# Redesigning a nanobody for a helix-turn-helix regulator

The target was a helix-turn-helix transcriptional regulator from Candidatus Bathyarchaeota archaeon.

Target sequence: MEENLKKEIVQHITKNLLDIQILRIINKQPTWGYQIKKQIEAMSGLKIRHGALYPLLQKLENKGLITSQKQQQGKRTRKMYTLTEKEKNT

Starting nanobody, numbered sequentially rather than by an antibody scheme: QVQLVETGGGLVQPGGSLRLSCTASGFTDRTTAWTWYRQAPGKQRELVAVIGYNPSRKNYTDSVRGRFTISRDNTKNMVYLQMNSLKPEDTAVYYCNVHKSKSWGQGTQVTVSS

Folding the sequences together gives this model.
Amino acid sequence: MEENLKKEIVQHITKNLLDIQILRIINKQPTWGYQIKKQIEAMSGLKIRHGALYPLLQKLENKGLITSQKQQQGKRTRKMYTLTEKEKNT
Amino acid sequence: QVQLVETGGGLVQPGGSLRLSCTASGFTDRTTAWTWYRQAPGKQRELVAVIGYNPSRKNYTDSVRGRFTISRDNTKNMVYLQMNSLKPEDTAVYYCNVHKSKSWGQGTQVTVSS
Repeated sequence: MEENLKKEIVQHITKNLLDIQILRIINKQPTWGYQIKKQIEAMSGLKIRHGALYPLLQKLENKGLITSQKQQQGKRTRKMYTLTEKEKNT
Repeated sequence: QVQLVETGGGLVQPGGSLRLSCTASGFTDRTTAWTWYRQAPGKQRELVAVIGYNPSRKNYTDSVRGRFTISRDNTKNMVYLQMNSLKPEDTAVYYCNVHKSKSWGQGTQVTVSS
């Protein structure tokens, strides 16, 4: 019973850390999505699944905190993310 | 609808320089990021440089790092690309765009030939 609560607390903390780390990385410079993943994995020592990272990037973009630009690379599309200035806060 | 106008292309010798300019109209979100792209004949369009609303936040594709500089003038809604030490492989049509725009300008031709 307490083990399930501990798991939920750890997942919540990890989720909040990912958002913060994503914003920290992009705040330094515009960054490719795959480089964001690699940098977070290097900092945490943990593998981050594609299904964990990219929905967070989409959520942050929908909130207007980051924006992306596409580049076609062969059959693949990659996105470079940059920080916005959120004028709505003023 | 966003309208984009690229200028400043031309024919230069290897080692030469050009400065590209980009203006945009028809949108209200001036806080978005700007990107320069290029497309050589028979190739896919590639990202060259990105600049955030804060002009100090820039990045480049590796092939142009150290030679090209992106900059912006937020008061004039203009973006620039200074291209130094040009090489034949830089020959392409250059386009600017803002994030989320689906429209493209005509582009400006850059040709580097000896």

Every structure and binding outcome here was predicted by computer, not measured.

Candidate 1. With K58Y/H99P, the binder likely ranked above the starting design, which had no reliably modelled position on the target. The new P99, in CDR3, rested against target T67 and Q69, while Y58, in CDR2, only grazed target Q29 and P30. Proline offers a compact nonpolar ring and restricts the backbone, which may have helped CDR3 settle against the target's strand, though neither replacement was tested alone. Both were carried forward as the working design.

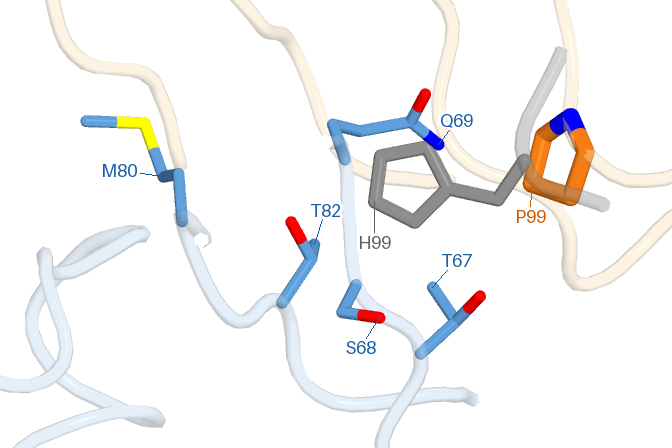
H99P beside target T67, S68, Q69, M80 and T82, with the old side chain in gray, the new one in orange and target residues in blue. Throughout, dashed lines are the polar contacts of just the one model drawn; the text counts only contacts that most of the models share.

Candidate 2. With Y53W/R57V, the binder was expected to bind far less tightly than the working design. In CDR2, Y53 had lain against target E85 and K88, while R57 had hydrogen-bonded to the backbone of target N27 and leaned on K28. The variant could not be placed with confidence. Valine's short side chain cannot donate a hydrogen bond, and tryptophan needs more room than tyrosine, so either change could have been responsible.

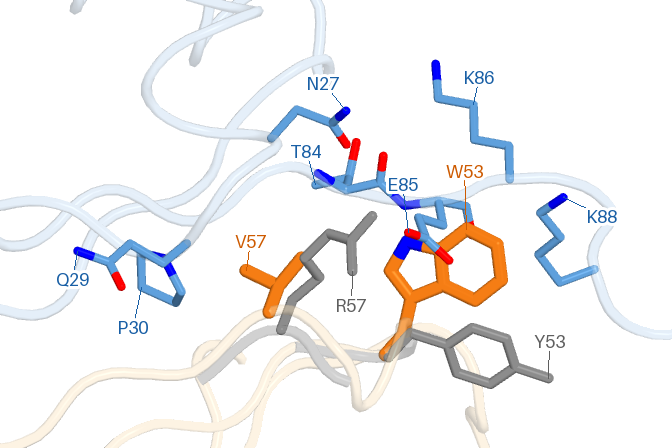
Y53W/R57V laid onto the earlier design's pose, near target N27, Q29, P30, E85 and K88.

Candidate 3. For R30T/G52H, the prediction was greatly weakened binding, and no dependable pose emerged. R30, in CDR1, had made no lasting contact with the target, and G52, in CDR2, had just brushed target T82. A histidine ring may have been too large for a spot that had held no side chain, although an indirect effect of R30T on its loop was also possible.

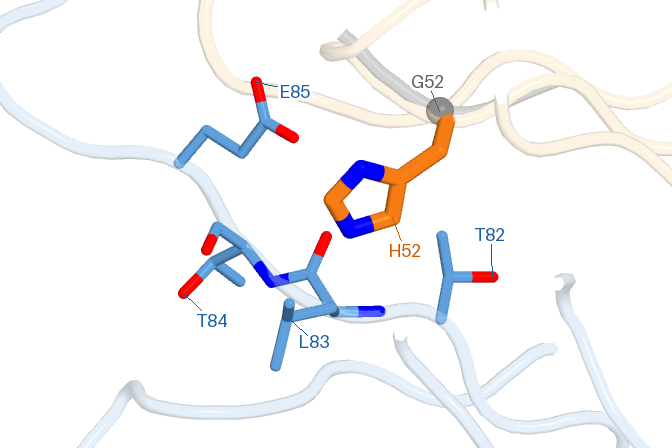
G52H overlaid on the earlier design's pose, with target T82, L83, T84 and E85.

Candidate 4. Compared with the working design, the binder carrying R57Y/N59D showed a large loss of predicted affinity. Both CDR2 residues had hydrogen-bonded to the target's backbone, R57 at N27 and N59 at P30, and N59 had also nestled against target P30 and M80. No convincing complex remained. Proline's backbone offers only a hydrogen-bond acceptor, which suits the amide of asparagine but not a charged aspartate. That mismatch plausibly hurt, but its cost could not be separated from that of R57Y.

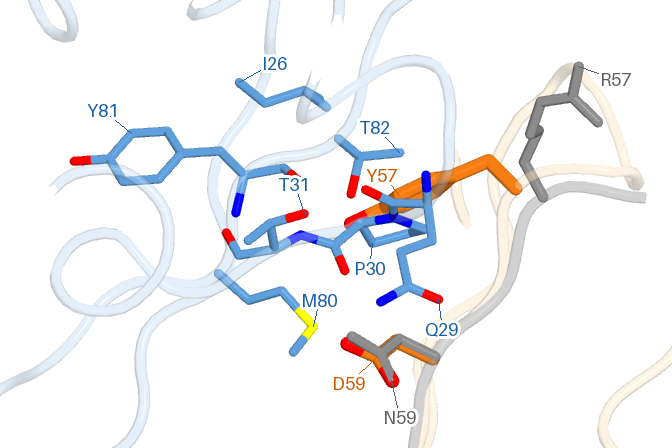
R57Y/N59D placed on the earlier design's pose, among target I26, Q29, P30, M80 and T82.

Candidate 5. The V50A variant's predicted affinity for the target decreased. V50, in CDR2, had sat against target P30 and M80, two nonpolar side chains on a largely polar surface. With alanine there, the binder's placement became uncertain. Because this replacement came alone, it suggested that valine's two methyl groups supplied useful hydrophobic packing that alanine was too short to provide.

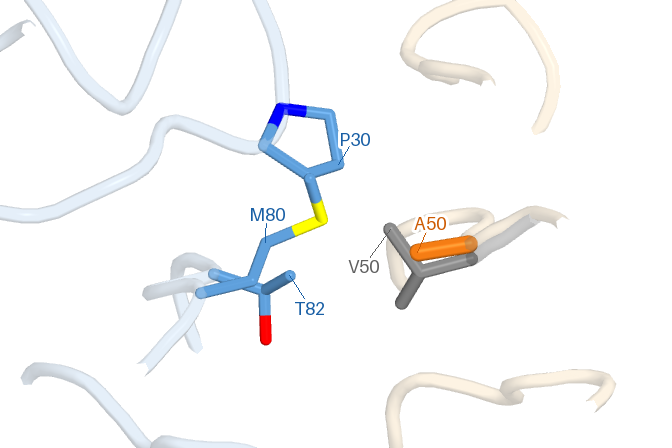
V50A with target P30, M80 and T82.

Candidate 6. Computationally, the binder carrying N54D/P99F bound less favorably than the working design. N54, in CDR2, had no consistent partner on the target, whereas P99 had met target T67 and Q69. The variant lacked a well-defined pose. Phenylalanine may have been too bulky for that spot or left CDR3 too flexible, and the added negative charge at binder position 54 may also have contributed.

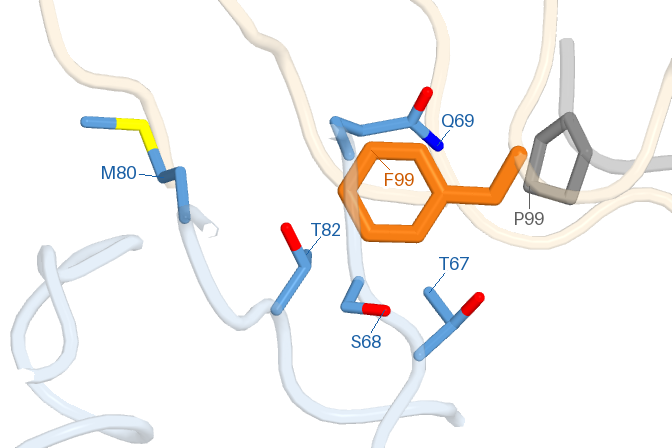
P99F superimposed on the earlier design's pose, beside target T67, S68, Q69, M80 and T82.

Candidate 7. With T35R/Y58E, the binder likely ranked far below the working design. T35, in CDR1, had rested on target Q69, and Y58 had skimmed target Q29 and P30. Once both carried a charge, no trustworthy pose was found. A long arginine could have crowded the target's strand, and either charged group could have been costly to shield from water.

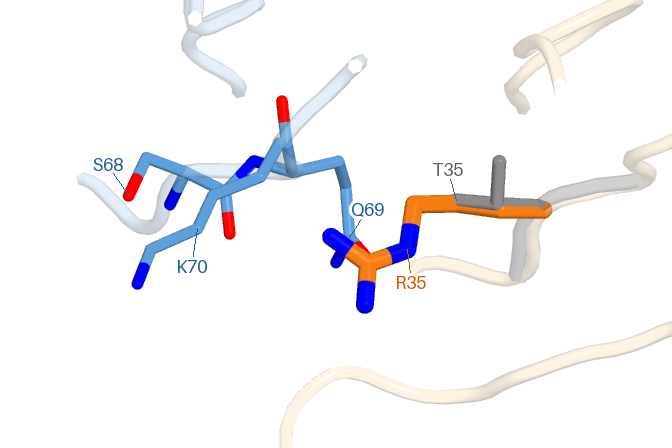
T35R laid onto the earlier design's pose, next to target S68, Q69 and K70.

Candidate 8. With G52N, the binder was expected to bind about as tightly as before. Where glycine had made only glancing contact with target T82, asparagine formed a hydrogen bond to the backbone of target L83. Polar groups give up bonds to water when they pair, which may explain why the new bond brought no clear gain. The working design kept its glycine.

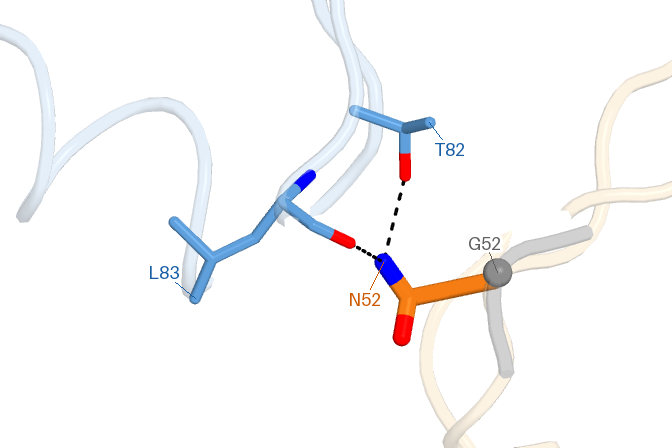
G52N alongside target T82 and L83.

Candidate 9. For T35L/P99D, the computed outcome was weaker binding. Binder T35 and P99 had both touched target Q69, with P99 also reaching T67, and the variant had no clear docking position. Aspartate put a charge where a rigid, nonpolar ring had been, while leucine exchanged a small polar side chain for a larger, oily one. Either might have disturbed the fit along this strand.

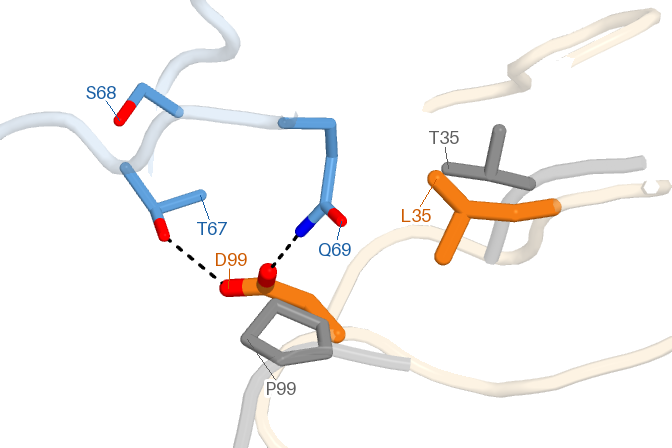
T35L/P99D with target T67, S68 and Q69.

Candidate 10. Relative to the working design, the binder carrying R57K showed a gain in predicted affinity. Lysine kept the hydrogen bond to the backbone of target N27 but gave up arginine's packing against target K28. Elsewhere, the binder's framework residue L47 gained a backbone hydrogen bond to target Q71. The slimmer donor may have let the nanobody seat itself better while preserving the link to the helix. R57K joined the working design.

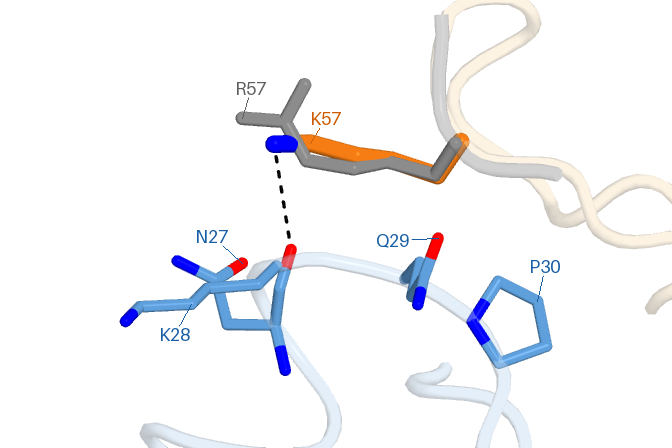
R57K near target N27, K28, Q29 and P30.

Candidate 11. The A33P/G52A variant's modelled affinity increased. In CDR1, A33 had touched only target T82, whereas P33 lay against both T67 and T82. A52, like the glycine before it, merely brushed target T82. The gain came despite the loss of a hydrogen bond from binder Y37 to the backbone of target K70. Broader packing by proline was one plausible reason, but both replacements also limit backbone motion, and the credit could not be divided. Both were kept in the working design.

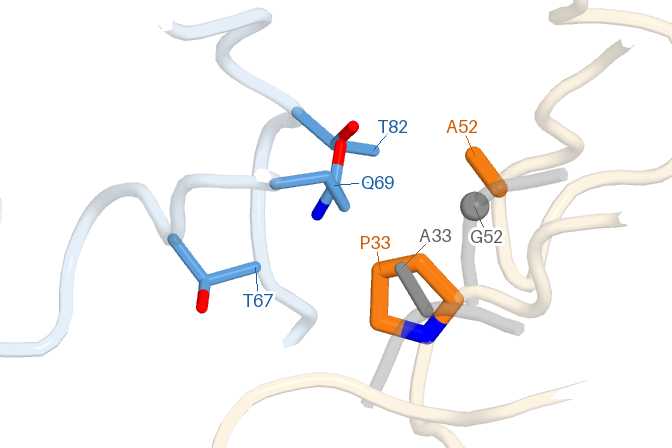
A33P/G52A beside target T67, Q69 and T82.

Candidate 12. In the computed comparison, the binder carrying Y58D bound far less favorably than the working design. Y58 had only lightly touched target Q29 and P30, yet with aspartate there the binder had no reliable pose. Such faint contacts did not explain so large a drop. Together with the earlier candidate containing Y58E, it suggested that this position tolerated negative charge poorly, or that the aromatic ring helped support CDR2.

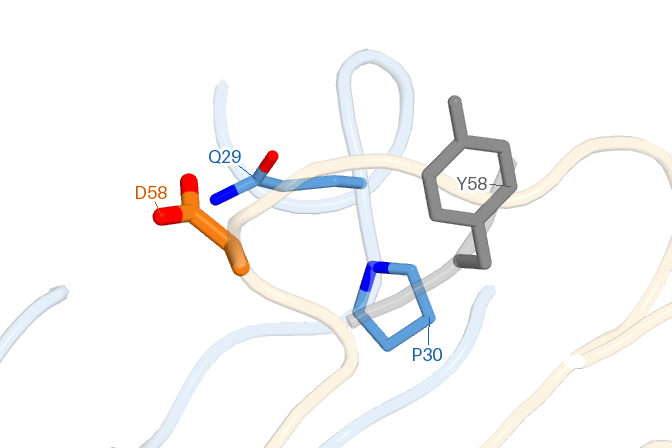
Y58D overlaid on the earlier design's pose, with target Q29 and P30.

Candidate 13. With V50Y, the binder likely ranked far behind the working design. Tyrosine retained valine's contacts with target P30 and M80 and added W32, but the binder shifted. Binder T35 gained a hydrogen bond to target Q71, binder L47 met target R78, and binder K57 met target P30. Meanwhile, binder T31 left target E85, and binder P33 lost both target T67 and T82. The large ring appeared to pry that part of CDR1 away, at a cost the new contacts did not repay.

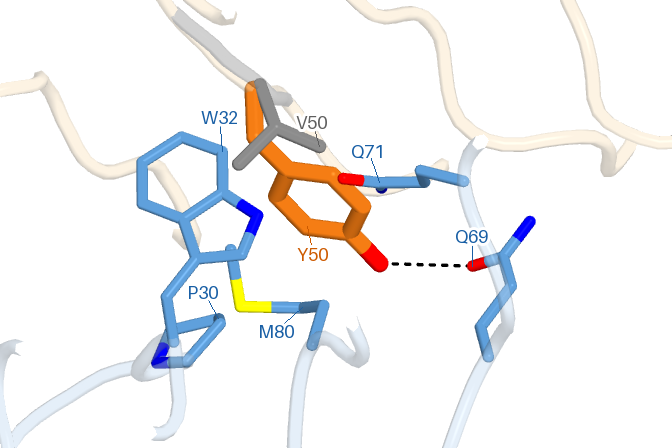
V50Y with the old binder laid onto the new pose, among target P30, W32, Q69, Q71 and M80.

Candidate 14. With K57Y, the binder was expected to bind much less tightly. Lysine's hydrogen bond to the backbone of target N27 gave way to bonds with the backbones of target I26 and L83, and the ring pressed against target I26 through P30 as well as T82. The contacts alone would have suggested an improvement. Lysine and arginine had both supplied a positive charge and a bond to target N27, and those features may have mattered more than broad contact.

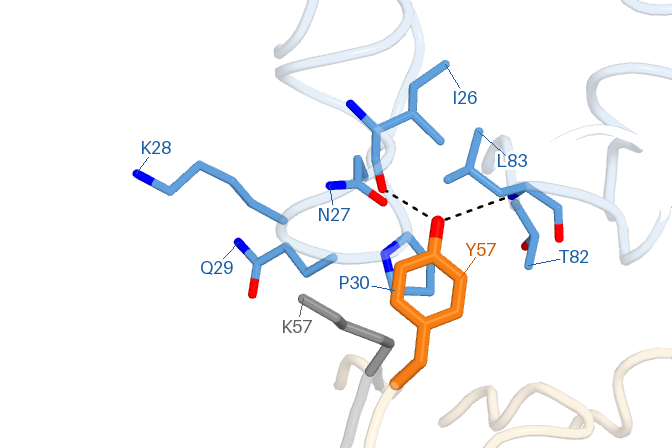
K57Y with target I26, N27, K28, Q29, P30, T82 and L83.

Candidate 15. For V50P, the prediction was sharply weakened binding. Valine's fit against target P30 and M80 was replaced by a complex too uncertain to interpret. Proline is close to valine in size, but it lacks a backbone NH and generally suits strands poorly, so it may have distorted the base of CDR2.

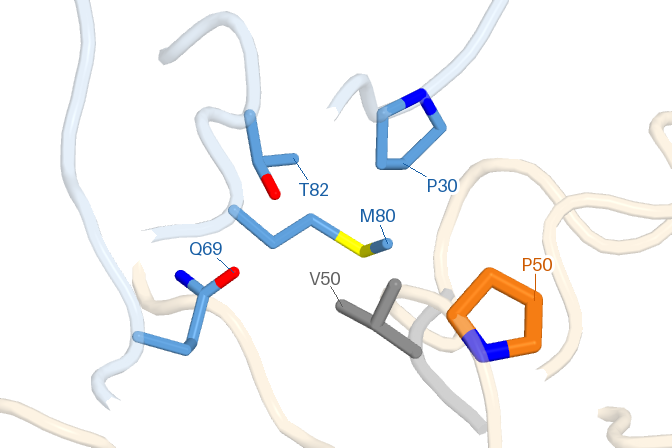
V50P placed on the earlier design's pose, near target P30, Q69, M80 and T82.

Candidate 16. Computationally, the binder carrying T35L/K100Q bound much less favorably than the working design. By this stage binder T35 only grazed target Q69, and leucine made fuller contact with it. Position 100, in CDR3, had no stable target contact as either lysine or glutamine. The contacts left the drop unexplained, though a change in the binder's internal packing or its loss of a positive charge could have played a part.

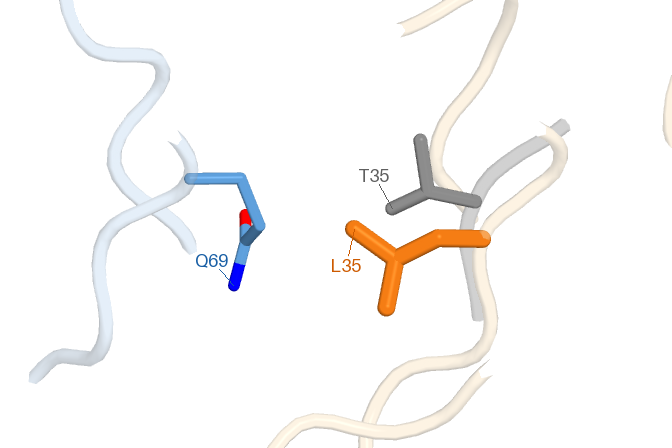
T35L next to target Q69.

The best design overall was candidate 11, which carried A33P/G52A/R57K/K58Y/H99P relative to the start. It was predicted to bind far better than the starting nanobody, and its interface was modelled with moderate confidence.

Final sequence: QVQLVETGGGLVQPGGSLRLSCTASGFTDRTTPWTWYRQAPGKQRELVAVIAYNPSKYNYTDSVRGRFTISRDNTKNMVYLQMNSLKPEDTAVYYCNVPKSKSWGQGTQVTVSS

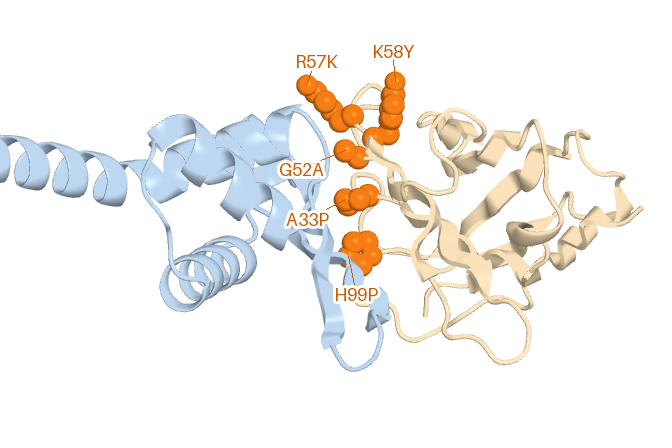
The whole final complex, with the target in pale blue, the binder in pale orange and the side chains that differ from the start as orange spheres.

For this target, the predictions favored compact nonpolar side chains at the main packing sites. Binder position 50 preferred valine against target P30 and M80, where alanine seemed too small, tyrosine too large and proline ill suited to the backbone. Prolines did suit binder positions 33 and 99, both against target T67 and the former also against T82, although each arrived with a second replacement. Around them, binder T31 and Y53 rested on target E85. The framework took part too, with Q44 against target Q72, and L47 against target W32 and M80 while making a backbone hydrogen bond to Q71.

The predictions also favored hydrogen-bond donors facing the target's backbone: lysine at binder position 57 for target N27 and, on less direct evidence, asparagine at 59 for target P30. Binder position 52 accommodated glycine, alanine or asparagine, and 58 did best with tyrosine. The clearest things to avoid were tyrosine at 50 or 57, alanine or proline at 50, and aspartate at 58. Paired replacements also cast doubt on larger residues at 35, histidine at 52, aspartate at 59 or 99, and phenylalanine at 99. Extra contacts were a poor guide to predicted affinity, which tended to reward modest side chains that fitted the existing pose.